Client: The target is a bacterial Type II secretion system protein GspE N-terminal domain-containing protein.

Target sequence: MNTPSRKQFMELVACFKLATEATREALAAEYDQRTQADVAARRPLTPMLAFCMERAGTPARAEAVFNHVLKTSRISYWPLPEVAARLRGNQELKAICFEHFIAPIKATESLLVLCGCNQYDAEGPTAIWQKLAGSKPPFPIVVLSEPERIRKALAQFA

Starting minibinder: MARARARLRSGGMTEKEERLWLIYQWITTLALALLYGDKKGLTEEQREDIERLIREAIKEYREVENE

Predicted complex (target, then binder):
């Protein structure tokens, strides 16, 4: 995780009591192990938000974690992400989207709309943009959705 | 927002309501792109494209609303 992402992770852990002060570093190590397992299995990398929601222990607490992120986020909510149809066969793009847990939901000549759940990940949007940019580079926009909806969208890649 | 999310999750929205909500979120996304785009290097051409997309989305919203 980059430094802003780690800071948000520790904020969520403290705010929702997902670990004690003595065990928060062990929880962070557990998250790193989860992402390493995702890489080995060629699954989309589990985003920190999904991990925190899982560790919340109940659906109600998981919803509270998501609502906290939504309420404090500076990016728009997107309710029903789907990968843009023309991109679903692009295997190089799929790998980048899986690594960063980002669904490219609109890709026109003028706009690139990317649906994720980590507003502090600048690397993912940049990598996707570079992969898709042509002679007229599109303006990138990041939107937020629930991790389970983004995972469903990512499954649309061939 | 919270009420609409809850209705979407429970399956309490009609297809028309879902479509209208998606168009509304699209308009909101484009409007925020204009609001913050100057700080992110939005070109005049990109601004004009976004403004056109907003006008088209508003027209679509009204057409769906009247179905």
């Amino acid at each position: 995780m980059n430094t802003p992402s780690r800071k948000q992770f520790m904020e969520l852990v403290a705010c929702f009591k997902l670990a004690t002060e003595a065990t928060r570093e062990a929880l962070a190590a557990e998250y790193d192990q989860r992402t390493q397992a995702d890489v080995a299995a060629r699954r989309p990398l589990t985003p920190m938000l999904a991990f925190c929601m899982e560790r919340a222990g109940t659906p109600a607490r998981a919803e509270a974690v998501f609502n906290h992120v939504l309420k404090t986020s500076r990016i728009s909510y997107w309710p029903l992400p789907e990968v843009a149809a023309r991109l679903r066969g692009n295997q190089e793009l799929k790998a980048i989207c899986f690594e960063h847990f980002i669904a490219p939901i609109k890709a026109t000549e003028s706009l690139l709309v990317l649906c994720g759940c980590n507003q502090y990940d600048a690397e993912g949007p940049t990598a996707i943009w570079q992969k898709l940019a042509g002679s007229k580079p599109p303006f990138p926009i990041v939107v937020l959705s629930e991790p389970e909806r983004i995972r469903k969208a990512l499954a649309q890649f061939a | 927002m919270a009420r609409a999310r809850a209705r979407l999750r429970s399956g309490g929205m009609t297809e028309k309501e879902e479509r209208l909500w998606l168009i509304y979120q699209w308009i909101t996304t484009l409007a925020l792109a204009l609001l913050y785009g100057d700080k992110k290097g939005l070109t005049e051409e990109q601004r004009e494209d976004i403004e056109r997309l907003i006008r088209e989305a508003i027209k679509e919203y009204r057409e769906v609303e009247n179905e």

Consultant: All structures and binding effects here are predictions from computer-built interfaces, not measurements.

Client: After M1S/R5I in the binder, does binding go down?

Consultant: Yes, predicted binding drops sharply. Binder R5 forms salt bridges with target E63 and E146, hydrogen-bonds to N67 and lies against F66 and Y77, while binder M1 also touches Y77. Isoleucine cannot supply those polar bonds, which may be why the variant has no reliable pose. The starting design remains the running best.

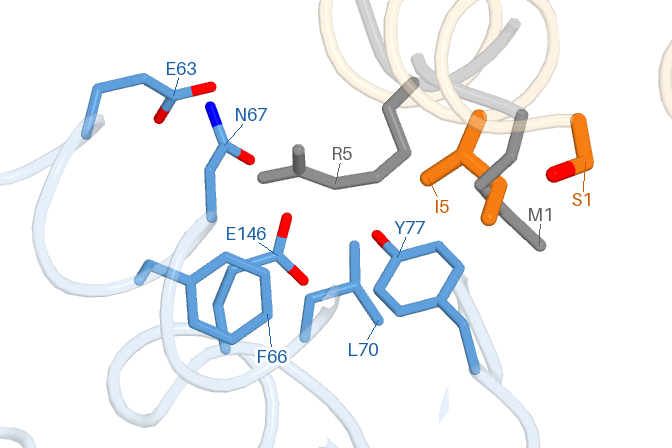
R5I and M1S are shown with target E63, N67, Y77 and E146, with old side chains gray, new ones orange and target residues blue. Throughout, dashed lines are the polar contacts of just the one model drawn; the discussion ignores those that don't recur across predictions.

Client: Say whether R9Q/L32K raises binding.

Consultant: It does in the prediction, and both mutations enter the running best. Binder position 9 gives up its salt bridge to target E63, while K32 hydrogen-bonds to target S76, where leucine only packed. A polar partner may suit that serine, but neither mutation can take the credit alone.

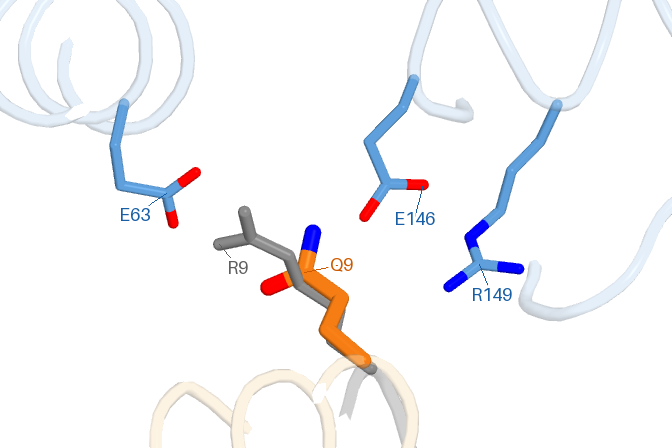
R9Q is shown with target E63, E146 and R149.

Client: Is binding preserved, improved, or reduced following L8W/L22Y?

Consultant: Greatly reduced, as modelled. Binder L8 rests against target L80 and R149, and binder L22 against W78, P79 and L80. Two larger rings may overcrowd this shared patch, though there is no dependable pose to confirm it.

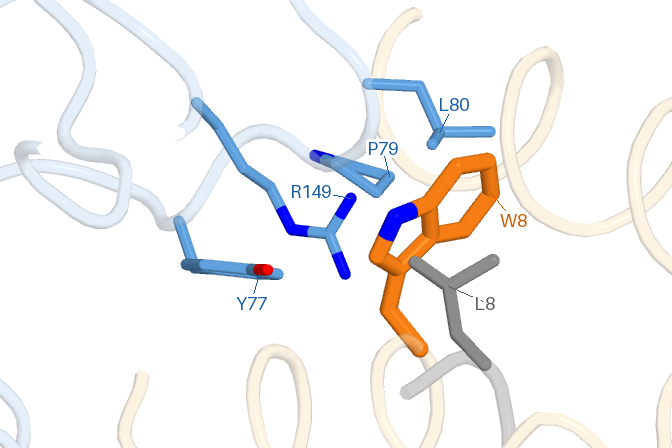
L8W is laid onto the earlier pose beside target Y77, P79, L80 and R149.

Client: Would L8K/L42P disrupt binding?

Consultant: Yes, it is predicted to weaken. Binder K8 loses leucine's contacts with target L80 and R149, plausibly because a positive charge suits neither a greasy side chain nor an arginine. Binder P42 still meets target F139, but the packing around it rearranges, so either mutation could contribute.

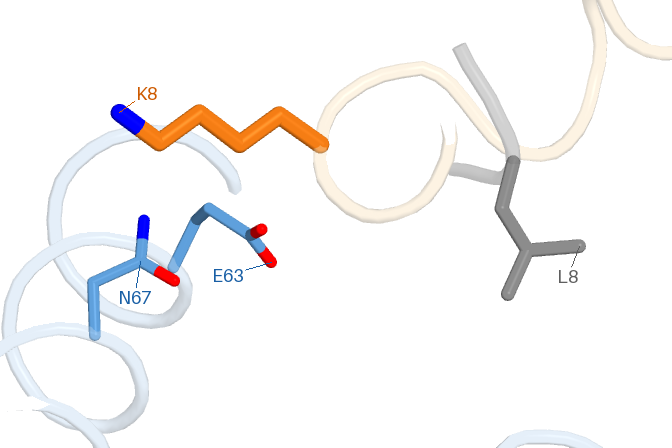
L8K is shown with target E63 and N67, with the old binder laid onto the new pose.

Client: With Q9 and K32 now in the binder, does M1S/R5I lower binding?

Consultant: Yes, computed binding falls steeply again, and no convincing pose emerges. The pair removes the same methionine from target Y77 and the same arginine from between E63 and E146. The changed background offers no apparent rescue.

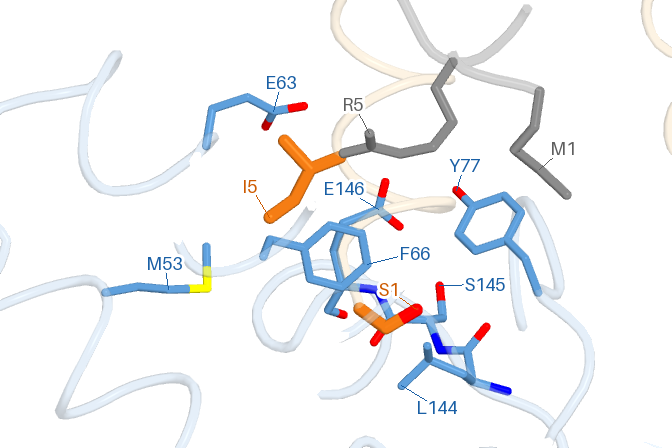
R5I and M1S are laid onto the earlier pose beside target E63, F66, Y77 and E146.

Client: Say whether K32P/G37L raises binding.

Consultant: It doesn't; predicted binding is far lower. Proline cannot keep lysine's hydrogen bond to target S76 and may distort the binder's second helix. Leucine adds bulk where binder G37 grazes target F139. Without a reliable pose, both explanations stay tentative.

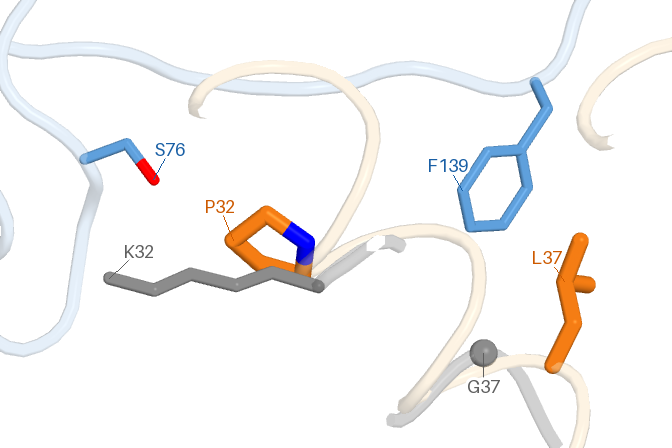
K32P and G37L are laid onto the earlier pose beside target S76 and F139.

Client: Is binding preserved, improved, or reduced following R5K/Q9H?

Consultant: Sharply reduced in the prediction, with no settled placement. Lysine keeps the charge of binder R5 but lacks the broad, flat head that can engage target E63, N67 and E146 together. Charge alone may be insufficient, although replacing binder Q9 beside the same glutamates could also matter.

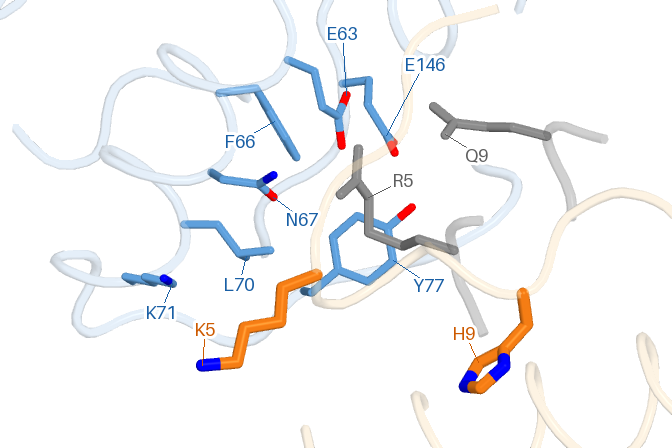
R5K and Q9H are laid onto the earlier pose beside target E63, N67, Y77 and E146.

Client: Would L8F/L42M disrupt binding?

Consultant: No, it enhances predicted binding and becomes the running best. Binder F8 keeps target L80 and R149 and adds P79, suggesting that a phenyl ring fills this patch well. Binder M42 keeps target F139, and binder Q9 gains a hydrogen bond to E146. Some contacts disappear, including binder K32's bond to S76, and the benefit belongs to the pair.

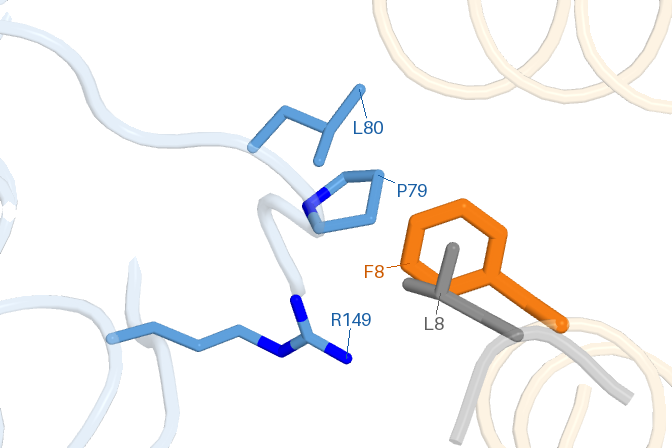
L8F is shown with target P79, L80 and R149.

Client: After K32H/K40Y, does binding go down?

Consultant: Yes, it is expected to. In the running best, binder K32 hydrogen-bonds to the backbone of target R74, which the shorter histidine only brushes. Binder Y40 lies against target F139 as lysine did, so the lost bond is the more visible suspect.

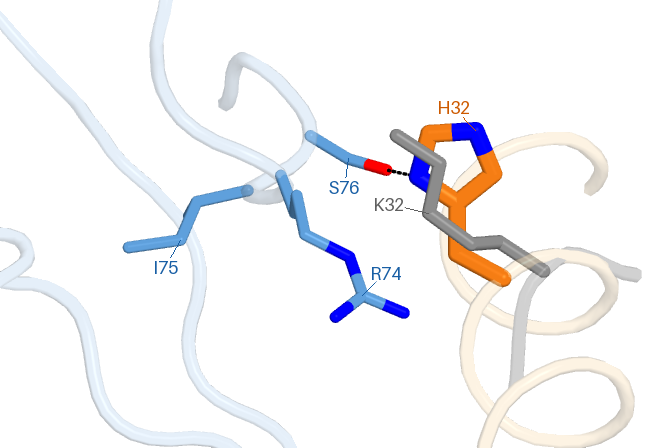
K32H is shown with target R74, I75 and S76.

Client: Say whether R5L/Q9R raises binding.

Consultant: It doesn't; modelled binding is about flat, so the running best stands. Binder L5 keeps only target Y77, but binder R9, one helical turn along, takes over E63, E146, F66 and N67. This suggests that the acidic site can accept its arginine from another position.

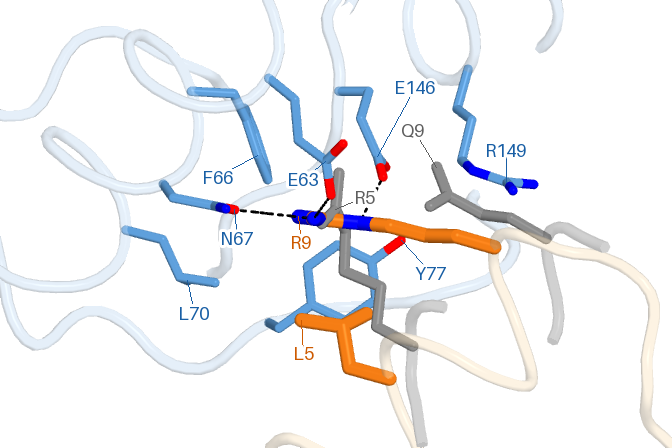
R5L and Q9R are shown with target E63, F66, N67, Y77 and E146.

Client: Is binding preserved, improved, or reduced following F8H/Q9P?

Consultant: Heavily reduced, by prediction. Binder H8 leaves target P79, L80 and R149, and binder P9 loses the bond to E146. Binder R7 replaces R5 at target E63 and F66. A more polar ring and a helix-breaking proline may together put the first helix out of register.

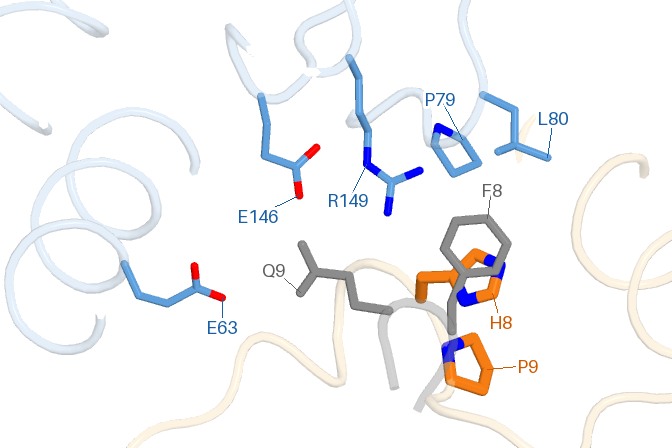
F8H and Q9P are shown with target E63, P79, L80, E146 and R149.

Client: Would R5H/W26M disrupt binding?

Consultant: Yes, severely, as modelled. Binder H5 holds none of arginine's contacts. Binder W26 spans target W78, K106, L111 and V113, whereas the slimmer methionine reaches only W78. Nearby binder leucines pick up contacts, but apparently cannot offset two weakened anchors.

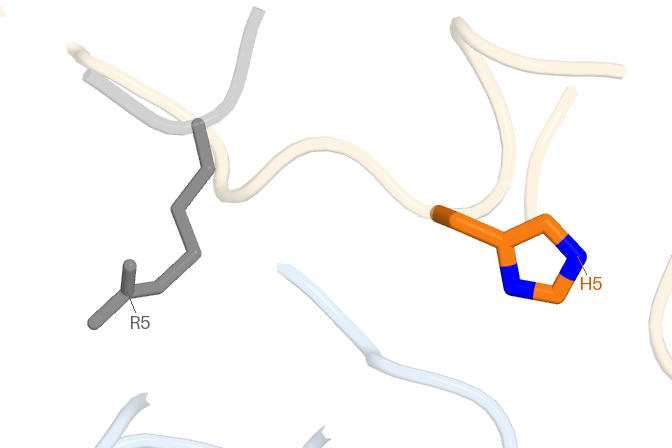
R5H is shown with the old binder laid onto the new pose and no target residue drawn.

Client: After R5H/T29L, does binding go down?

Consultant: No, predicted binding stays about level, and the pair is not kept. The pose shifts and binder H5 loses both salt bridges, but binder L29 settles against target W78, I141 and V143, which threonine only skimmed. Better hydrophobic packing may balance the loss of arginine.

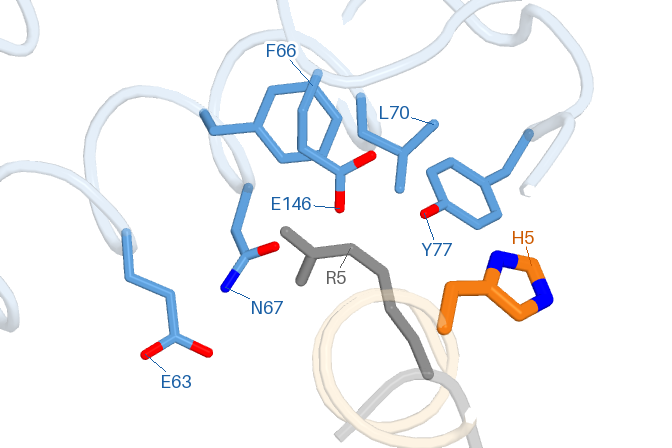
R5H is shown with target E63, F66, N67, Y77 and E146.

Client: Say whether L30V/K32I raises binding.

Consultant: It doesn't; computed binding is roughly flat, leaving the running best unchanged. Binder position 30 is marginal to the interface with either side chain. Binder I32 trades the backbone bond to target R74 for packing against I141, perhaps an even exchange.

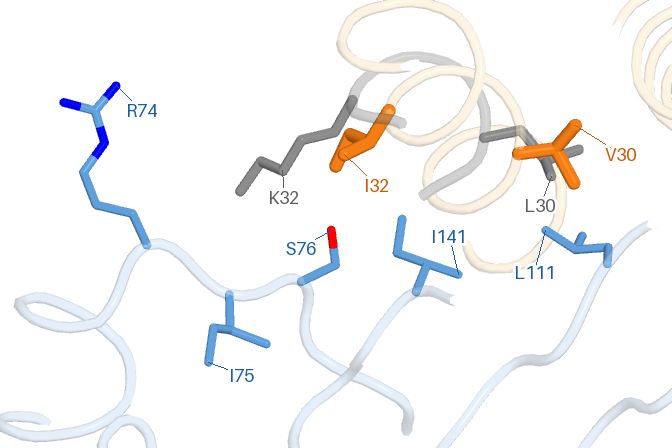
K32I and L30V are shown with target R74, S76, L111 and I141.

Client: Is binding preserved, improved, or reduced following M1S/A6E?

Consultant: Preserved in the prediction, though neither mutation is carried forward. Binder S1 replaces methionine's packing with hydrogen bonds to the target backbone at I75 and Y77, while binder position 6 makes no lasting contact either way. This points toward R5I as the likelier problem in M1S/R5I.

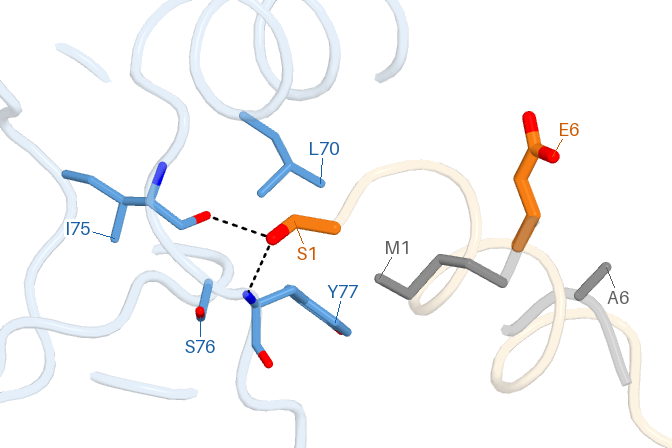
M1S and A6E are shown with target L70, I75, S76 and Y77, with the old binder laid onto the new pose.

Client: Would L22P/T29I disrupt binding?

Consultant: No, it greatly enhances predicted binding and becomes the running best. Binder I29 sits against target S76, W78 and V143, where threonine made only glancing contact. Replacing a hydroxyl with more hydrocarbon plausibly suits this largely nonpolar surface. Binder P22 retains target P79 and L80 despite proline's usual cost in a helix. The contacts don't reveal whether that proline helps or is merely tolerated.

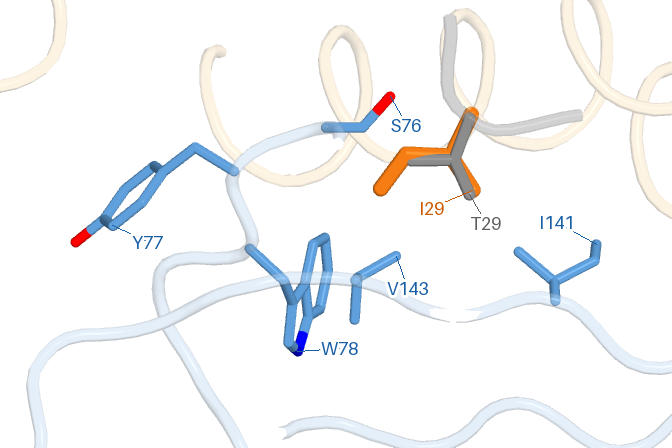
T29I is shown with target S76, W78, I141 and V143.

Client: After A2M/N66A, does binding go down?

Consultant: No, it is predicted to stay level, and the pair is left behind. Neither binder position engages the target steadily before or after, which fits the lack of effect.

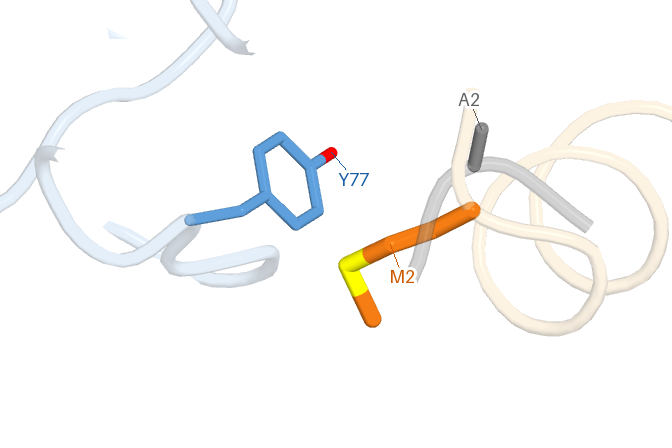
A2M is shown with target Y77.

Client: Say whether L30G/M42L raises binding.

Consultant: It doesn't; modelled binding is far lower, with no trustworthy pose. M42L restores the leucine that met target F139 in the starting design, so suspicion falls on L30G. Binder L30 only grazes target L111 and I141, but flexible glycine could destabilize the helix carrying much of the interface.

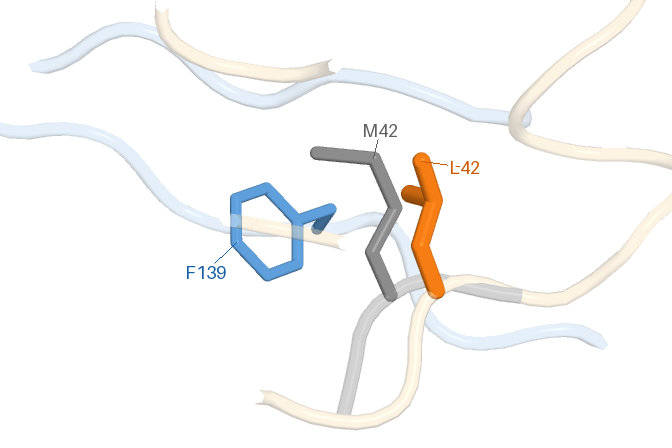
M42L is shown with target F139.

Client: Is binding preserved, improved, or reduced following R5I/S10R?

Consultant: Preserved, as computed, so the running best stands. Binder I5 keeps only target Y77, while binder R10 forms a salt bridge with E63 that serine could not. Another arginine again seems to compensate, although binder R9 did not rescue M1S/R5I in the starting design.

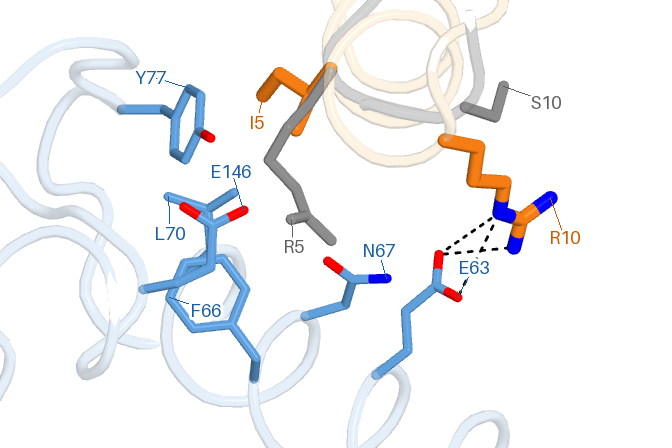
R5I and S10R are shown with target E63, F66, N67, Y77 and E146.

Client: Which design is best overall?

Consultant: The one carrying L8F/R9Q/L22P/T29I/L32K/L42M. It is predicted to bind far better than the start, with a confidently modelled interface.

Its sequence: MARARARFQSGGMTEKEERLWPIYQWITILAKALLYGDKKGMTEEQREDIERLIREAIKEYREVENE

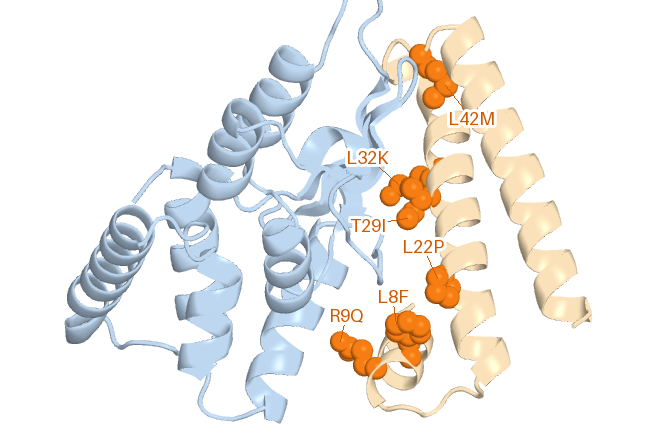
The whole final complex shows the target in pale blue, the binder in pale orange and side chains differing from the start as orange spheres.

Client: What does this target want from a binder?

Consultant: The predictions favor an arginine facing target E63 and E146. Binder position 5 supplies it here, and 9 or 10 can stand in within some backgrounds.

They also favor nonpolar cover from target Y77 through L80 and across the nearby strands. On the binder, that means phenylalanine at 8, tryptophans at 21 and 26, proline or leucine at 22, and a branched hydrophobic residue such as isoleucine at 29. Around the edges, binder M42 meets target F139, binder K32 reaches the backbone of target R74, and binder E45 pairs with target K136. Mutations come in pairs and some positions are never varied, so these individual preferences are inferences.

The predictions argue against removing the arginine without compensation, putting lysine or histidine at binder position 8, enlarging 8 and 22 together, or shrinking W26. Glycine at 30 and proline at 9 or 32 also look worth avoiding, even though the best design accommodates a proline at 22.